Student: The target is the biotinyl-binding domain of mitochondrial acetyl-CoA carboxylase from Saccharomyces cerevisiae: LEAELNPTQVISPTPGKLVKYLVRSGDHVFAGQQYAEIEIMKMQMPLVAKSDGVIELLRQPGSIIEAGDVIAKLT

The starting design is an 84-residue minibinder: SEKEMMAALMELIDVTQEVVSKVSKDNVKKKKKEFEKERNKVIDKHDKKFKKKGLKGFSKEERKELIEFSKKMFDSLVKKKLNQ

Modelled complex:
Amino acid sequence: LEAELNPTQVISPTPGKLVKYLVRSGDHVFAGQQYAEIEIMKMQMPLVAKSDGVIELLRQPGSIIEAGDVIAKLT
Amino acid sequence: SEKEMMAALMELIDVTQEVVSKVSKDNVKKKKKEFEKERNKVIDKHDKKFKKKGLKGFSKEERKELIEFSKKMFDSLVKKKLNQ
Repeated sequence: LEAELNPTQVISPTPGKLVKYLVRSGDHVFAGQQYAEIEIMKMQMPLVAKSDGVIELLRQPGSIIEAGDVIAKLT
Repeated sequence: SEKEMMAALMELIDVTQEVVSKVSKDNVKKKKKEFEKERNKVIDKHDKKFKKKGLKGFSKEERKELIEFSKKMFDSLVKKKLNQ
């Protein structure tokens, strides 16, 4: 049997404006690796991956994000 | 300053997620009150810490911004948790 792939939803913990990505869809990321930058209250905060996996980006830079929004998937 | 605001925000993010993790349809009002209490404790803690170091602490406007940002974060997370 093929190994079952269960994507993990990557959520933003905060509201903000997605500024940029530091990775591309299809890249492998490691836990603790910064994958994006979000603007919060005129300050920039890194978004870091919580686990290892191949990332698929779901939002475009410039998007307005709400807390709890799914912005990527990890496989 | 930005560093002081960011330090408070990072702890507010953690506290907000922790309280939201315990929210259910049966306890929303109770958890909102708990969140507000914990939010104020975090803001006051950082304000006191900065004043002890000889800094100004948070202005009225900065406190309002922290409160409003925290409320927006809490409300959004609760809505998504309860509505899936």

Where does it sit?

Tutor: Its first and third helices cover a largely nonpolar patch formed by target P13, T14, P15, I40, M41, M43, M45 and A67, beside acidic E66 and D69. All the structures and outcomes here are computed predictions, not measurements.

Student: True or false: L77I is predicted to outperform the starting design, our incumbent.

Tutor: False, it underperforms. Either side chain touches target A67 from helix 3, but with isoleucine, nearby binder residues lose contacts with target P15, A67 and D69. Branching close to the backbone may disturb how the helix settles.

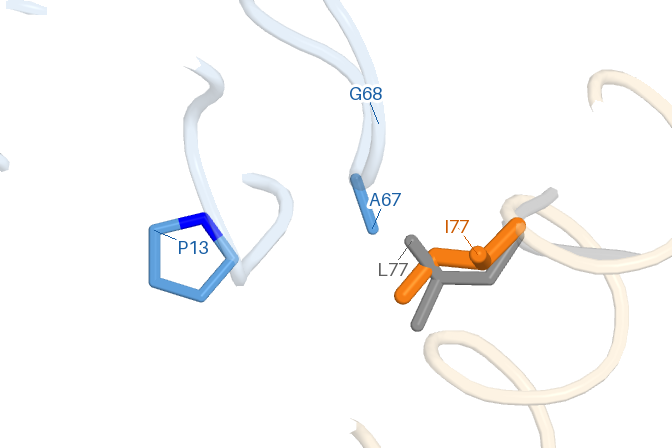
L77I near target P13, A67 and G68, with the old side chain gray, the new one orange and target residues blue. These views use one predicted model apiece and draw its polar contacts as dashes; the description keeps to bonds found in a majority of the models.

Student: Tell me plainly whether F69L helps or harms predicted binding.

Tutor: It helps slightly, and this variant becomes the incumbent. On helix 3, leucine gives up target T14 but keeps P15, I40 and M41. Target M41 also gains binder M5 and L66 while losing L9. The smaller side chain may let its neighbours rearrange a little.

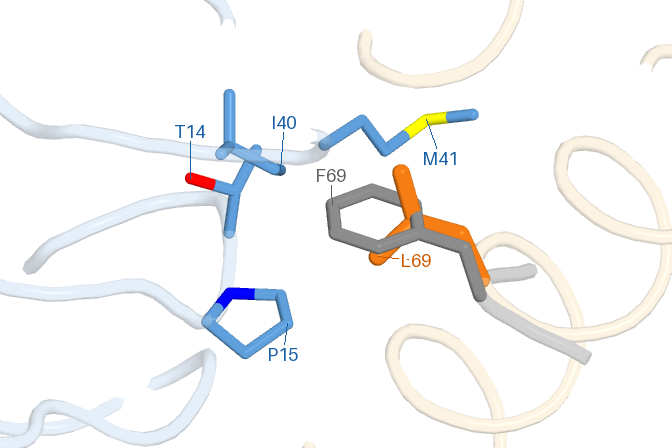
F69L beside target T14, P15, I40 and M41.

Student: Is the variant with I13L and K80D expected to bind worse?

Tutor: Yes, far worse. Binder position 13, on helix 1, loses target M45. On helix 3, K80's salt bridges to target E66 and D69 disappear, along with its hydrogen bond to the A67 backbone. Aspartate may be repelled by that acidic edge, though either mutation could contribute.

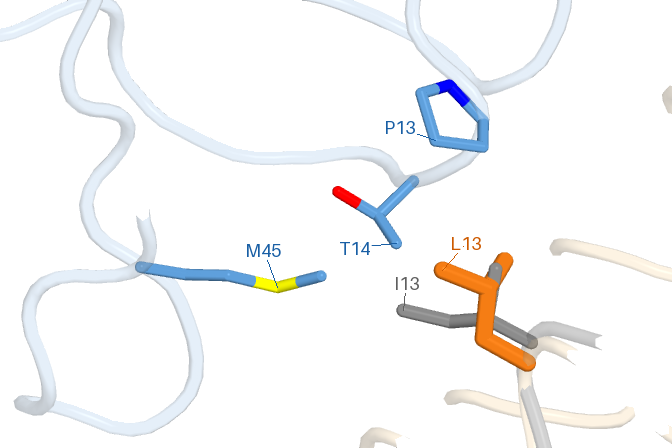
I13L beside target P13, T14 and M45.

Student: True or false: K64G beats the incumbent in predicted binding.

Tutor: False, they roughly tie, so the incumbent stays. Neither residue at this helix 3 position steadily touches the target. Binder M5, E65 and L66 lose target M41, while binder Q84 gains a hydrogen bond to target E2, perhaps compensating.

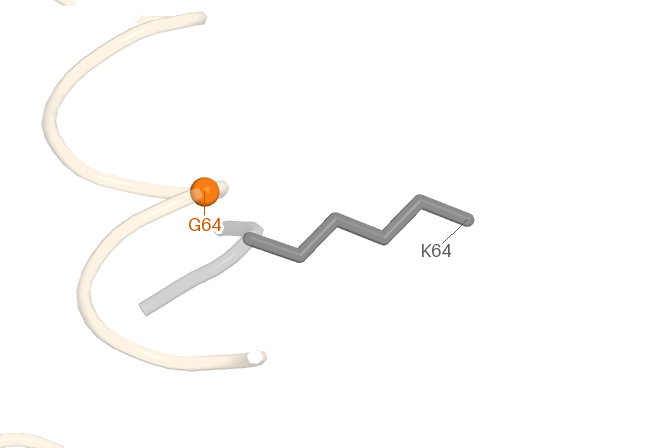
K64G, with no target residue near enough to draw.

Student: Does M6Y help or harm modelled binding?

Tutor: It harms it. Binder M6, on helix 1, lies against target M43 and M45. Tyrosine trades M43 for P46, and binder M10 and I13 lose target M45. A flexible chain probably fits between these methionines better than a rigid ring.

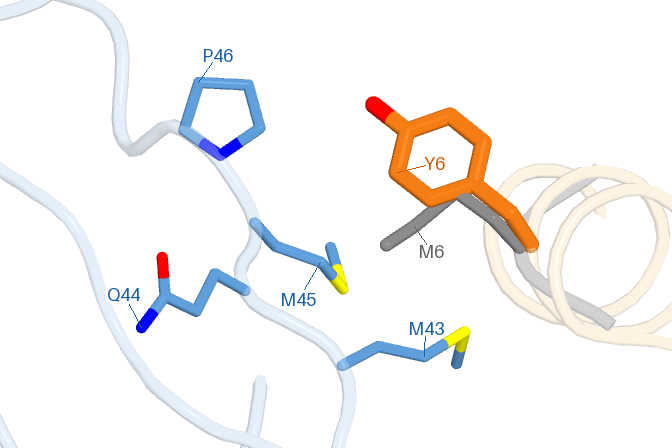
M6Y beside target M43, Q44, M45 and P46.

Student: Are D14P and E62D together predicted to weaken binding?

Tutor: No, it is about equal. Neither position, on helices 1 and 3 respectively, has a steady target contact before or after. Helix 3 loses some contact with target M41 and P15, while the binder's tail reaches target L1 and E2. Proline usually strains a helix, but no net penalty appears here.

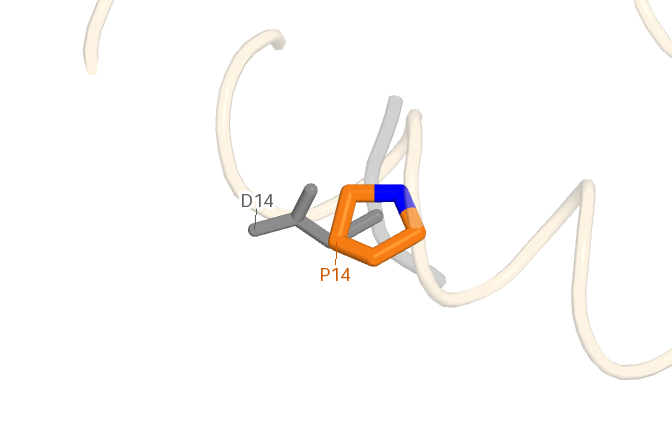
D14P, with no target residue close enough to show.

Student: True or false: E65L is expected to outperform the incumbent.

Tutor: False, it falls slightly short. Leucine on helix 3 touches target M41 just as glutamate does, but binder M5 and L66 lose that methionine, and binder K72 loses target P15. New contacts toward the binder's tail apparently don't make up the difference.

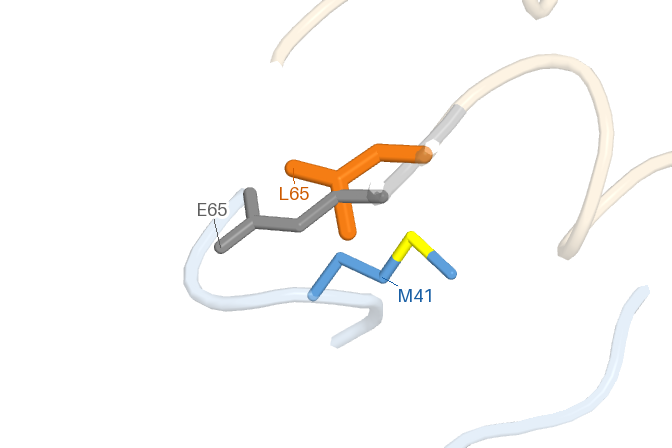
E65L beside target M41.

Student: Do K31E and L69F together help or harm predicted binding?

Tutor: Neither, really. Binder position 31, on helix 2, has no steady target contact. Restoring phenylalanine recovers target T14, while binder M5, M6 and I13 each lose a contact. The incumbent keeps L69, but the tie suggests that its advantage is marginal.

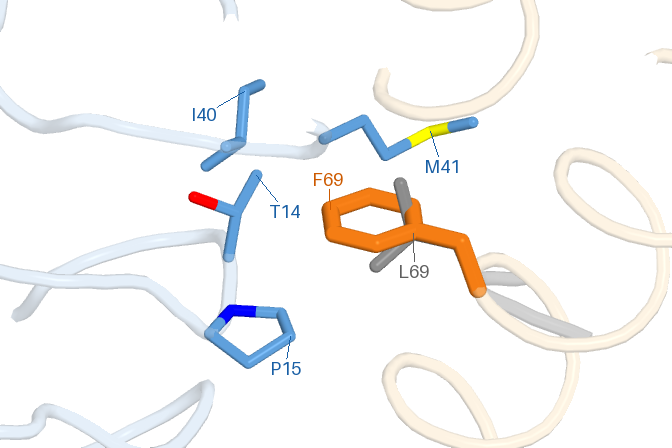
L69F beside target T14, P15, I40 and M41.

Student: Is the variant with M73I and S76G predicted to bind worse?

Tutor: No, better, and it becomes the incumbent. On helix 3, isoleucine keeps target T14 but lets go of P15 and A67, and glycine loses serine's hydrogen bond to the A67 backbone. Binder K80 exchanges its salt bridges and backbone hydrogen bond for a hydrogen bond to target Q9, and binder L77 reaches target L1. Less bulk may let the helix settle differently, but neither mutation can take the credit alone.

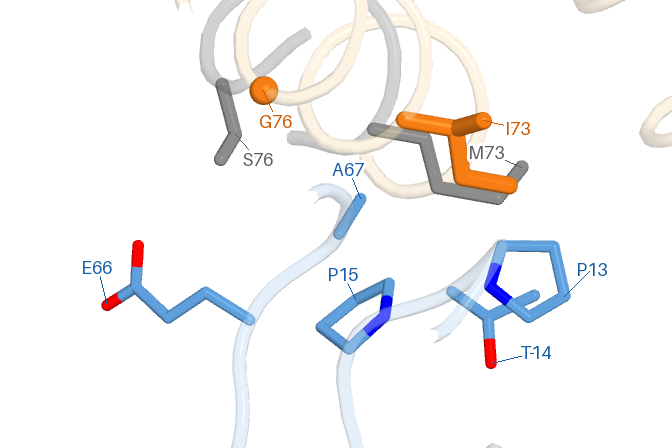
M73I and S76G beside target P13, T14, P15, E66 and A67.

Student: True or false: L9V improves on this incumbent's predicted binding.

Tutor: True, slightly, and it is carried forward. On helix 1, leucine rests against target I40, whereas valine only grazes I40, M41 and M43. No other contacts change, so they don't explain the gain.

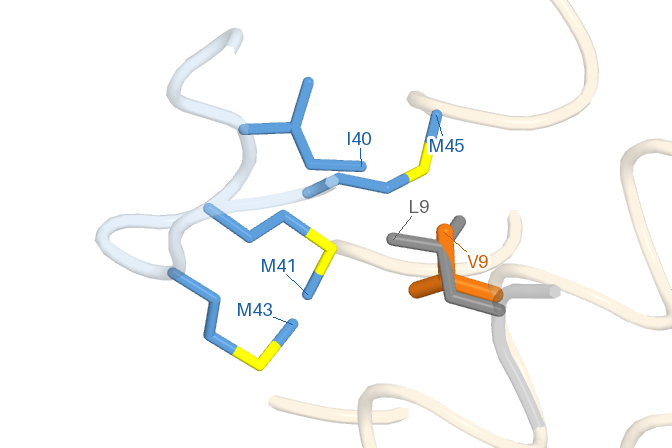
L9V near target I40, M41, M43 and M45.

Student: Plainly, do K72V and G76M help or harm computed binding?

Tutor: They harm it greatly. On helix 3, valine nearly loses lysine's contact with target P15, while methionine reaches P15, E66 and A67. Despite some gains elsewhere, binder Q17 and V20 lose target L1, and binder L66 loses target M41. Bulk at position 76 may wedge the binder out of place, though K72V could matter too.

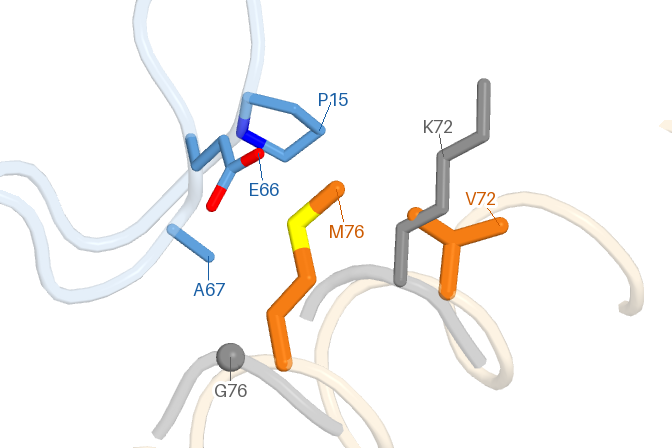
G76M and K72V near target P15, E66 and A67.

Student: Is the variant with L12N and K72R expected to bind worse?

Tutor: No, about equally. Binder position 12, on helix 1, makes no steady target contact either way. Arginine keeps target P15 and adds a salt bridge to E66, but binder Q17, V20 and L77 lose target L1, possibly cancelling the benefit.

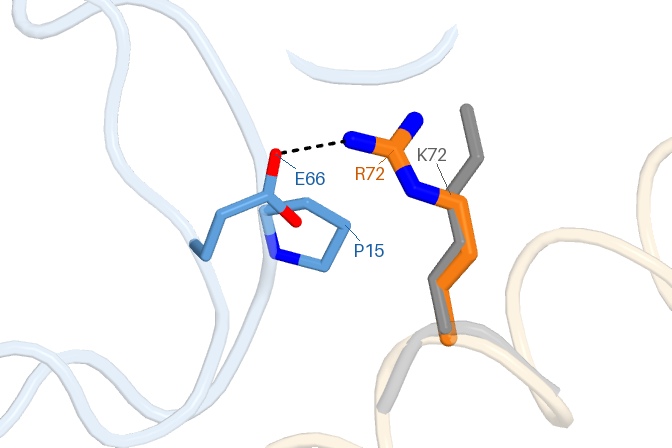
K72R beside target P15 and E66.

Student: True or false: L55E with I73M is predicted to outperform the incumbent.

Tutor: False, they about tie. Binder position 55 lies in a loop without steady target contact, and either residue at 73 touches target T14. This hints that S76G matters more than M73I in their shared gain, although L55E clouds the comparison.

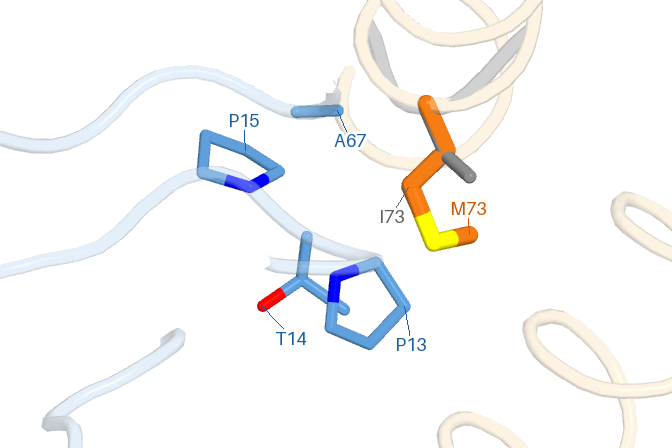
I73M near target P13, T14, P15 and A67.

Student: Does V9Y help or harm predicted binding?

Tutor: It harms it slightly. Tyrosine hydrogen-bonds to target T14 and contacts I40, M41 and M45, but binder M5 loses target M41 and M43, and binder I13 loses target T14. The ring may displace its neighbours. Valine's narrow lead over both leucine and tyrosine suggests a mild preference for a small side chain.

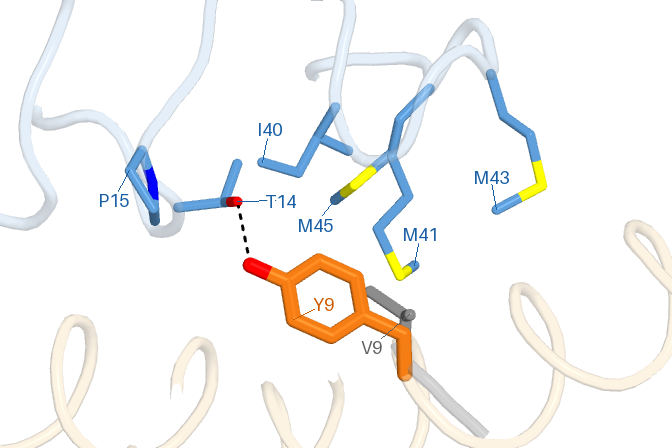
V9Y among target T14, P15, I40, M41, M43 and M45.

Student: Are V20M and S21M together expected to make binding worse?

Tutor: No, it stays about the same. Both methionines, on helix 1, touch target L1, which binder V20 already reaches. Binder K81 gains a salt bridge to target E4, while binder L66 loses target M41. Extra bulk at this edge seems to add little.

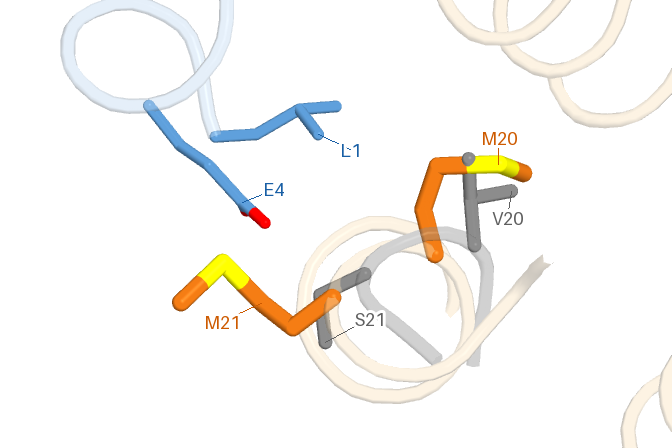
S21M and V20M near target L1 and E4.

Student: Which design is best overall?

Tutor: The one carrying L9V, F69L, M73I and S76G. It is predicted to bind far better than the start, and its interface is modelled with confidence: SEKEMMAAVMELIDVTQEVVSKVSKDNVKKKKKEFEKERNKVIDKHDKKFKKKGLKGFSKEERKELIELSKKIFDGLVKKKLNQ

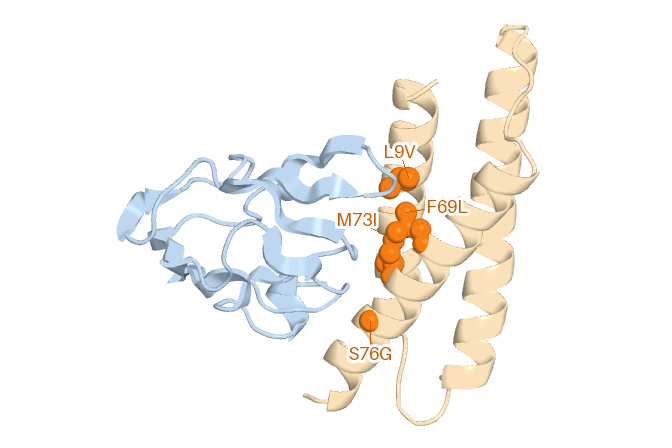
The whole final complex, with the target pale blue, the binder pale orange and side chains that differ from the start as orange spheres.

Student: What does this target want from a binder?

Tutor: The predictions favor a mostly nonpolar face across two helices. Binder M5, M6 and I13 cover the target's M41, M43 and M45 cluster, with methionine preferred to tyrosine at 6. Binder L69, K72 and I73 cover target T14 and P15, and phenylalanine at 69, arginine at 72 and methionine at 73 seem tolerated. Binder L77 meets target L1 and A67, and binder K80 hydrogen-bonds to target Q9.

They also favor small binder residues: valine at 9, slightly, and probably glycine at 76. They disfavor L77I and, mildly, E65L and V9Y. The largest predicted losses caution against an acid at 80 or bulk at 76, though each comes paired with another mutation. Above all, they suggest judging an added contact by what it costs its neighbours.